Designing a minibinder against a bacterial ribonuclease P protein

A phenylalanine on one helix of the bacterial ribonuclease P protein component marks this site, set beside a nonpolar patch of strands and a lysine-rich loop. Nothing here is measured: every structure and every effect is a prediction.

Target sequence: MLPRSHRLNKKQDIEKVFRFGRSVYVGNLGLRLAPNKLPVSRFTVVVSLKVSKKAVERNRLKRRLREILRQEIMPAVKNGIDGLILTQKPLLELSFDELKQQTITLFKKARLI

Starting binder, 80 residues: GDLFRFFRLFERRLGKNNPAARRFFSFLRQFFRENGIDDDISADQLEALADAAEKFAERQGEPFDREIFEFFQLFFYLLE

The predicted pose of the binder on its target:
Amino acid sequence: MLPRSHRLNKKQDIEKVFRFGRSVYVGNLGLRLAPNKLPVSRFTVVVSLKVSKKAVERNRLKRRLREILRQEIMPAVKNGIDGLILTQKPLLELSFDELKQQTITLFKKARLI
Amino acid sequence: GDLFRFFRLFERRLGKNNPAARRFFSFLRQFFRENGIDDDISADQLEALADAAEKFAERQGEPFDREIFEFFQLFFYLLE
């Protein structure tokens, strides 16, 4: 679970990342990012009905990605970034370790770790 | 509500230089009109819209443009 100060949750802030951000992808996992003016980076994990109509599956993917962010990303990530973690249906079939490695690779590709 | 505000925002952002995106947004606008969808879209209507959008994208051979996929995720996420 991400600390509250590191959660990107206001719709207008999410709109700004869509409007002004840029996206990086590794397979079926994406990161859309834009600068913020805060001393911390904030993230939200986007899992919509397009990924799965089953709430259980969406919530499981959200929990796994948030835990990976907490364990592997937040200790090393550059600050001052708002980011949207973008997901696709095939991610539902990955093991935790596979998802973790793709997430790490994604953030390295984005040059945030 | 925020349905049409988000729709126009995404349409303006994605539709300028992408004919496939313009066709997709034209489809969605037609769907809104035909189904009487307004800014206070219900959960059932949102699911029907998501289903229709998916079927349309499959028929078009999903464009290789990841920005349309980002639209799907963000638009439905913001409206849920």

At the start, binder helix 1 lies against target E15, F18 and R19, helix 4 crosses the strands, and helix 3 reaches target K53. Each variant mutates the template, meaning the best binder so far, and is compared with it.

1. Q: What does L74I, in helix 4, do? A: The modelled interface improves. Isoleucine keeps the leucine's packing on target F18 and L84 and also reaches L86, so its branching seems to fit this nonpolar patch better. This variant becomes the template.

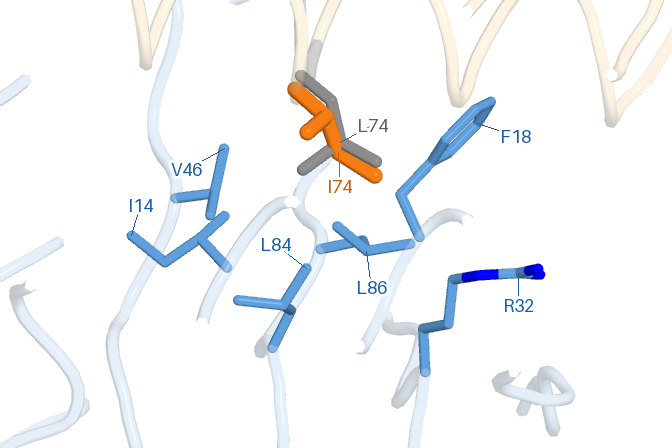
L74I near target F18, L84 and L86, with the old side chain gray, the new one orange and target residues blue. The close-ups each come from a single predicted structure, whose polar contacts are dashed; only those that persist from model to model count as bonds in the text.

2. Q: What follows from A43R, F72Q and E80Q? A: Together they improve the modelled interface and are carried forward. Binder Q80, in the terminal loop, hydrogen-bonds to the backbone of target L49, which E80 only grazed; an amide can donate a bond that a carboxylate cannot. In helix 4, Q72 largely gives up the phenylalanine's packing on target K50, while F76 takes it up. R43 in helix 3 brings like charge near target R58. No mutation can be credited alone.

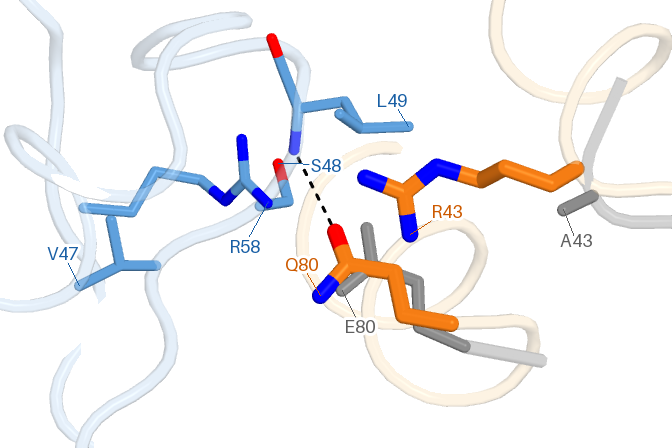
E80Q and A43R with target V47, S48, L49 and R58.

3. Q: How do F6Y, F64W, Q73N and Y77S fare? A: The modelled interface deteriorates, so the template stays. In helix 4, S77 is too small to reproduce the tyrosine's packing on target T44 and V46, a plausible cost. Binder N73 trades a hydrogen bond to target S48 for one to the T87 backbone. Y6 still rests on target E15, and W64 makes no lasting contact.

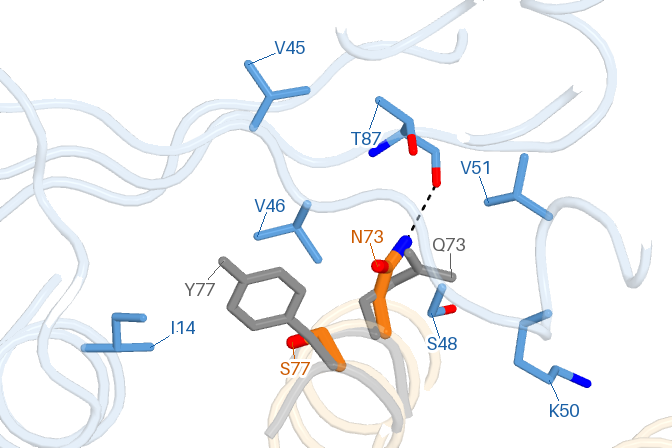
Q73N and Y77S with target V46, S48 and T87.

4. Q: What is the effect of F71H, in helix 4? A: The modelled interface deteriorates sharply, and the variant is dropped. No reliable bound arrangement emerges. Binder F71 only brushes target F18, so its contacts explain little; it may support the binder's own core, where polar histidine would fit poorly.

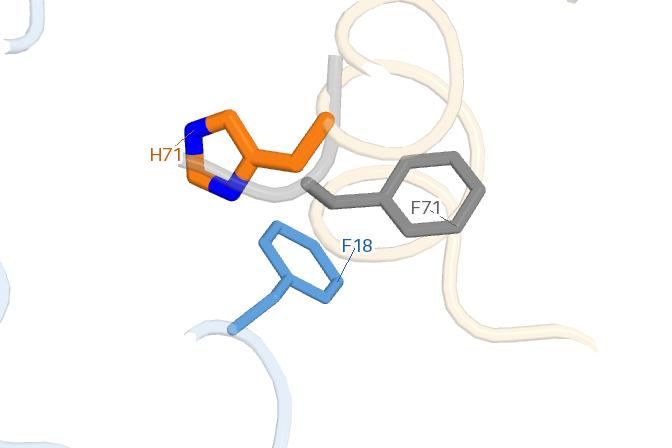
F71H beside target F18.

5. Q: What about F10Y, E47K, Y77L and L78D? A: A large deterioration of the modelled interface rules them out. The binder has no dependable placement. In the template, its F10 lies on target F18, E47 on L49, Y77 on T44 and V46, and L78 on K11. Charge at 78 may spoil nonpolar packing, but any of these mutations could be responsible.

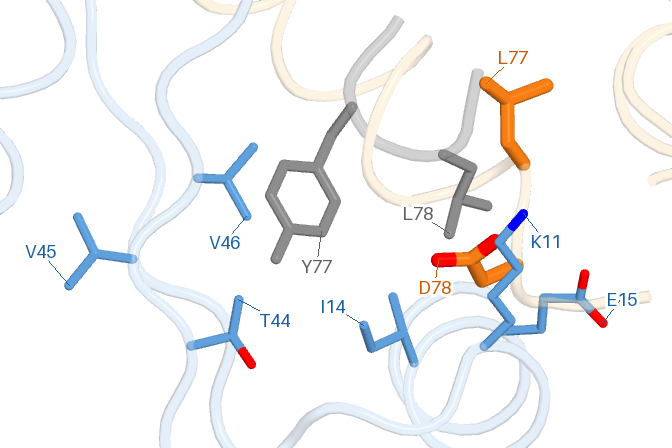
L78D and Y77L laid onto the template's pose, with target K11, I14, T44 and V46.

6. Q: How does helix 4 respond to F71Y, Q72F, Q73M and I74F? A: The modelled interface deteriorates greatly, and the template stands. The binder's position becomes uncertain. Methionine cannot replace Q73's hydrogen bond to target S48, and phenylalanine may crowd the space I74 fills against target F18 and L84. Binder F71 also changes again, so the cause is unresolved.

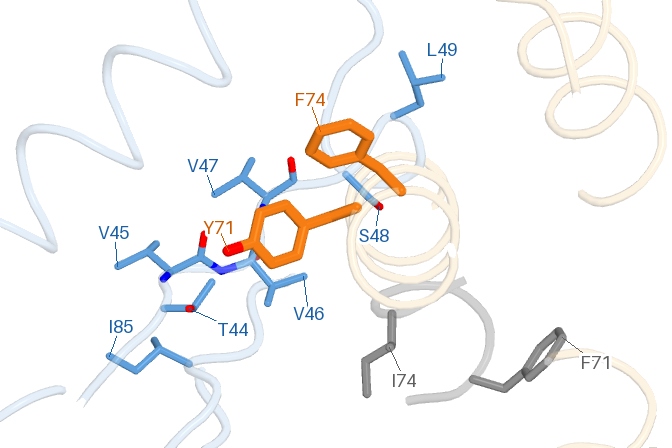
I74F and F71Y laid onto the template's pose, with target T44, V46 and S48.

7. Q: What comes of R5S, D51K, R66V and E70L? A: They are discarded after a steep deterioration in the modelled interface. No credible complex forms. The mutations remove the charges behind salt bridges from binder R5 to target E15, D51 to K53 and E70 to R32. E70's hydrogen bonds to target S23 and Y25 go too, and R66, which lay on Y25, is shortened. Lost charge complementarity is a likely cause.

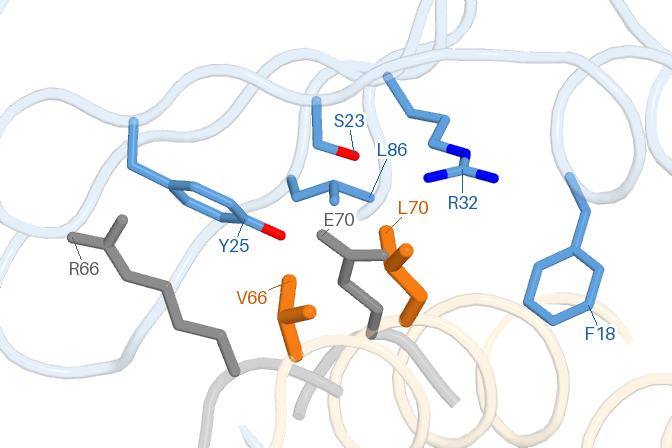
E70L and R66V with target S23, Y25, R32 and L86.

8. Q: Where do A50F, F76T and Y77F lead? A: The modelled interface deteriorates, leaving the template in place. Binder F77 keeps target V46 but exchanges T44 for I14. T76 loses the ring's packing on target K50, and F50 in helix 3 finds no stable partner. Binder L46 also leaves target L49, so looser coverage of that loop may contribute.

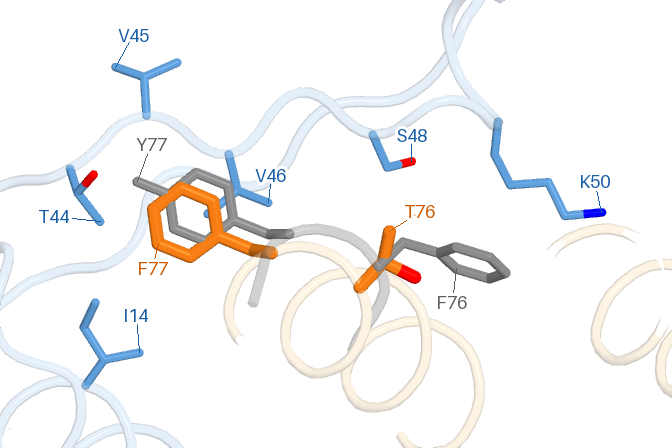
Y77F and F76T with target I14, T44, V46 and K50.

9. Q: What does F10R do in helix 1? A: It causes a severe deterioration of the modelled interface and is not kept. The binder cannot be placed with confidence. Its F10 lay against target F18, and arginine probably suits that ring poorly while adding positive charge near target R19.

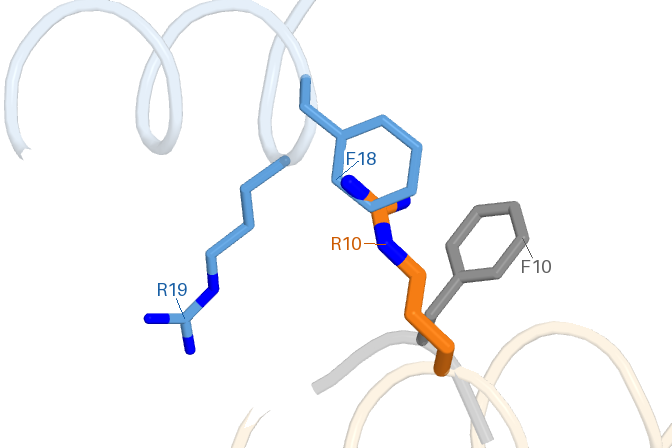
F10R laid onto the template's pose, with target F18 and R19.

10. Q: How do L46A, F76L and Y77D turn out? A: The modelled interface deteriorates heavily, and the template is unchanged. Binder A46 no longer reaches target L49, L76 lets go of K50, and D77 touches S48 instead of T44 and V46. Smaller side chains apparently leave too much nonpolar surface uncovered.

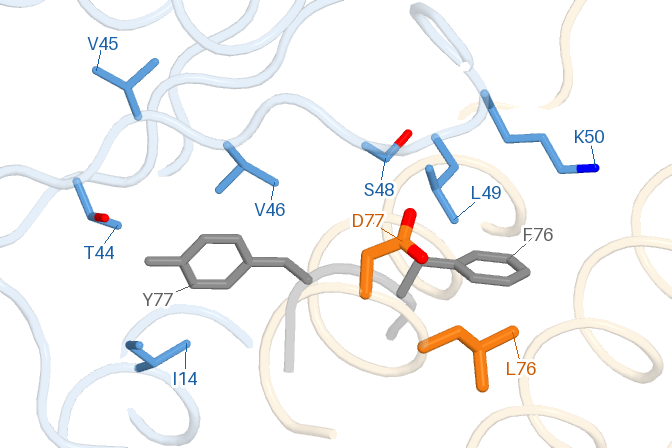
Y77D and F76L with target T44, V46, S48 and K50.

11. Q: What results from R43I, F64D, F71L and L78V? A: Deterioration of the modelled interface is large, and none is retained. No trustworthy pose remains. Removing binder R43's charge near target R58 might seem helpful, but L78, which lay on target K11, is shortened, and the rings at 64 and 71 are lost. Their separate effects are unknown.

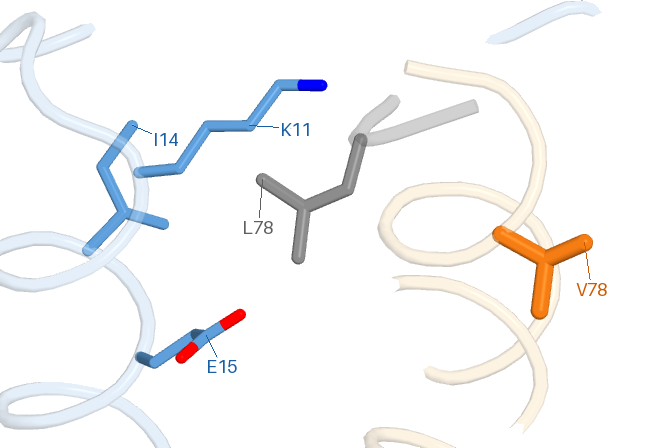
L78V laid onto the template's pose, with target K11, I14 and E15.

12. Q: What happens with E47D, in helix 3? A: The modelled interface deteriorates drastically, so glutamate stays. The binder finds no convincing position, although its charge is unchanged. Aspartate may be too short to lie on target L49 as E47 does, and it favors helices less, but that contact hardly explains so large an effect.

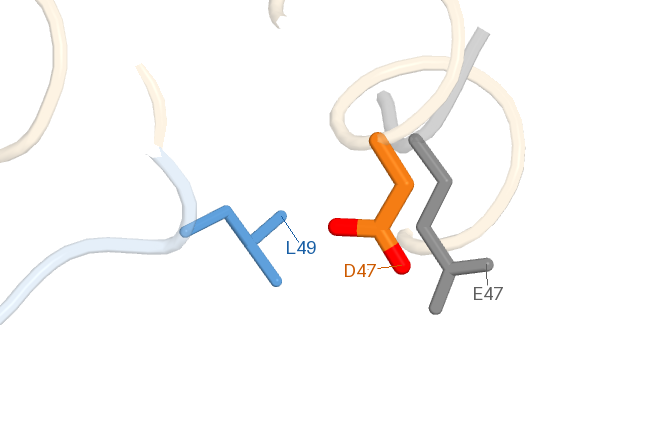
E47D laid onto the template's pose, beside target L49.

13. Q: And D44A, in the same helix? A: The modelled interface improves greatly, giving a new template. Neither side chain holds a contact with the target. Elsewhere, binder F6 gains packing on target K11 and L9 on E15, while A50 makes a backbone hydrogen bond with K50. The effect seems indirect, perhaps because alanine steadies helix 3.

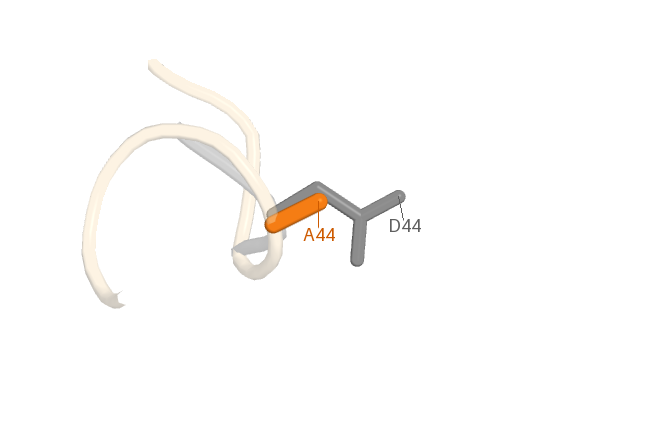
D44A, with no target residue close enough to be drawn.

14. Q: What do F6Y, L9F, R13I and E54D bring? A: An improvement in the modelled interface carries them all forward. In helix 1, I13 keeps packing on target F18 and R19, losing a backbone hydrogen bond but removing like charge near R32. Binder F9 covers target E15 and F18, while Y6 loosens from K11 and E15. In helix 3, D54 forms a salt bridge with target K50, which E54 scarcely reached. Better charge matching may explain the joint gain.

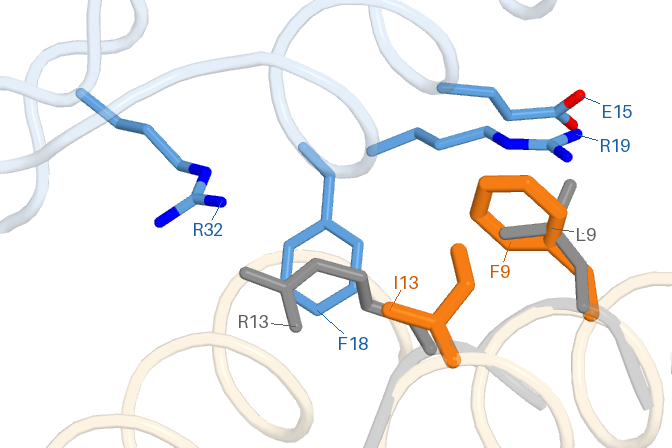
R13I and L9F with target E15, F18, R19 and R32.

15. Q: What does D2G, in the opening loop, change? A: The modelled interface is essentially unchanged, and the template keeps D2. Its salt bridge to target K11 disappeared with the previous variant and glycine adds no contact, so there is probably little to lose.

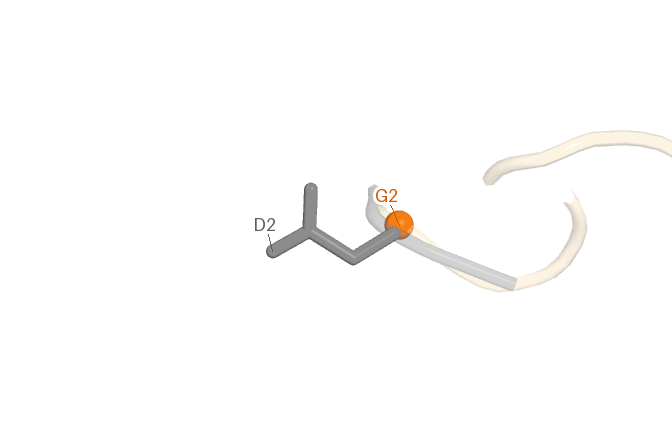
D2G, with no target residue near enough to be drawn.

16. Q: How do F9K, D54W, R66N and Q80Y perform? A: The modelled interface deteriorates markedly, and they are set aside. Binder K9 gains a salt bridge with target E15 but leaves F18. W54 lies on target K50 without the salt bridge, and N66 still touches Y25. Y80 hydrogen-bonds to target R58 instead of the V47 and L49 backbone. The new contacts apparently fail to repay those lost.

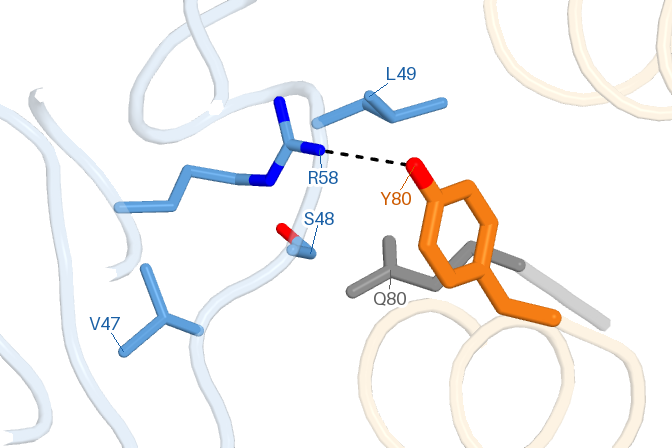
Q80Y with target V47, S48, L49 and R58.

The best design is variant 14, whose modelled interface is confident and greatly improved over the start. It carries F6Y, L9F, R13I, A43R, D44A, E54D, F72Q, L74I and E80Q.

Final sequence: GDLFRYFRFFERILGKNNPAARRFFSFLRQFFRENGIDDDISRAQLEALADAADKFAERQGEPFDREIFEFQQIFFYLLQ

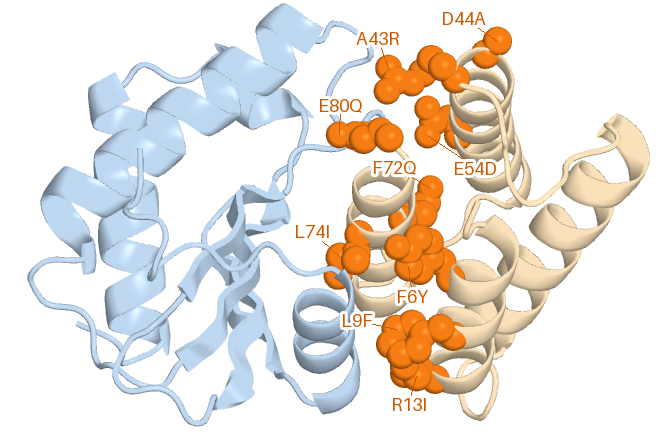
The final complex, with target pale blue, binder pale orange and side chains that differ from the start as orange spheres.

What does this target want? The predictions favor nonpolar cover for target F18, L84 and L86, supplied by binder F9, F10, I13, L14 and I74. They favor rings at binder 76 and 77, against target K50 and against T44 and V46, though these positions change only alongside others. Around that center, they favor opposite charges: binder E70 with target R32, D51 with K53, D54 with K50, and R5 with E15. Glutamines at binder 73 and 80 hydrogen-bond to the target's V47–L49 loop.

Single mutations give the firmest guidance. The predictions favor isoleucine over leucine at binder 74 and alanine over aspartate at 44, and they argue against arginine at 10, histidine at 71 and aspartate at 47. Less certainly, they discourage shrinking the side chains that cover the target's strands and loop, or stripping away its charged partners.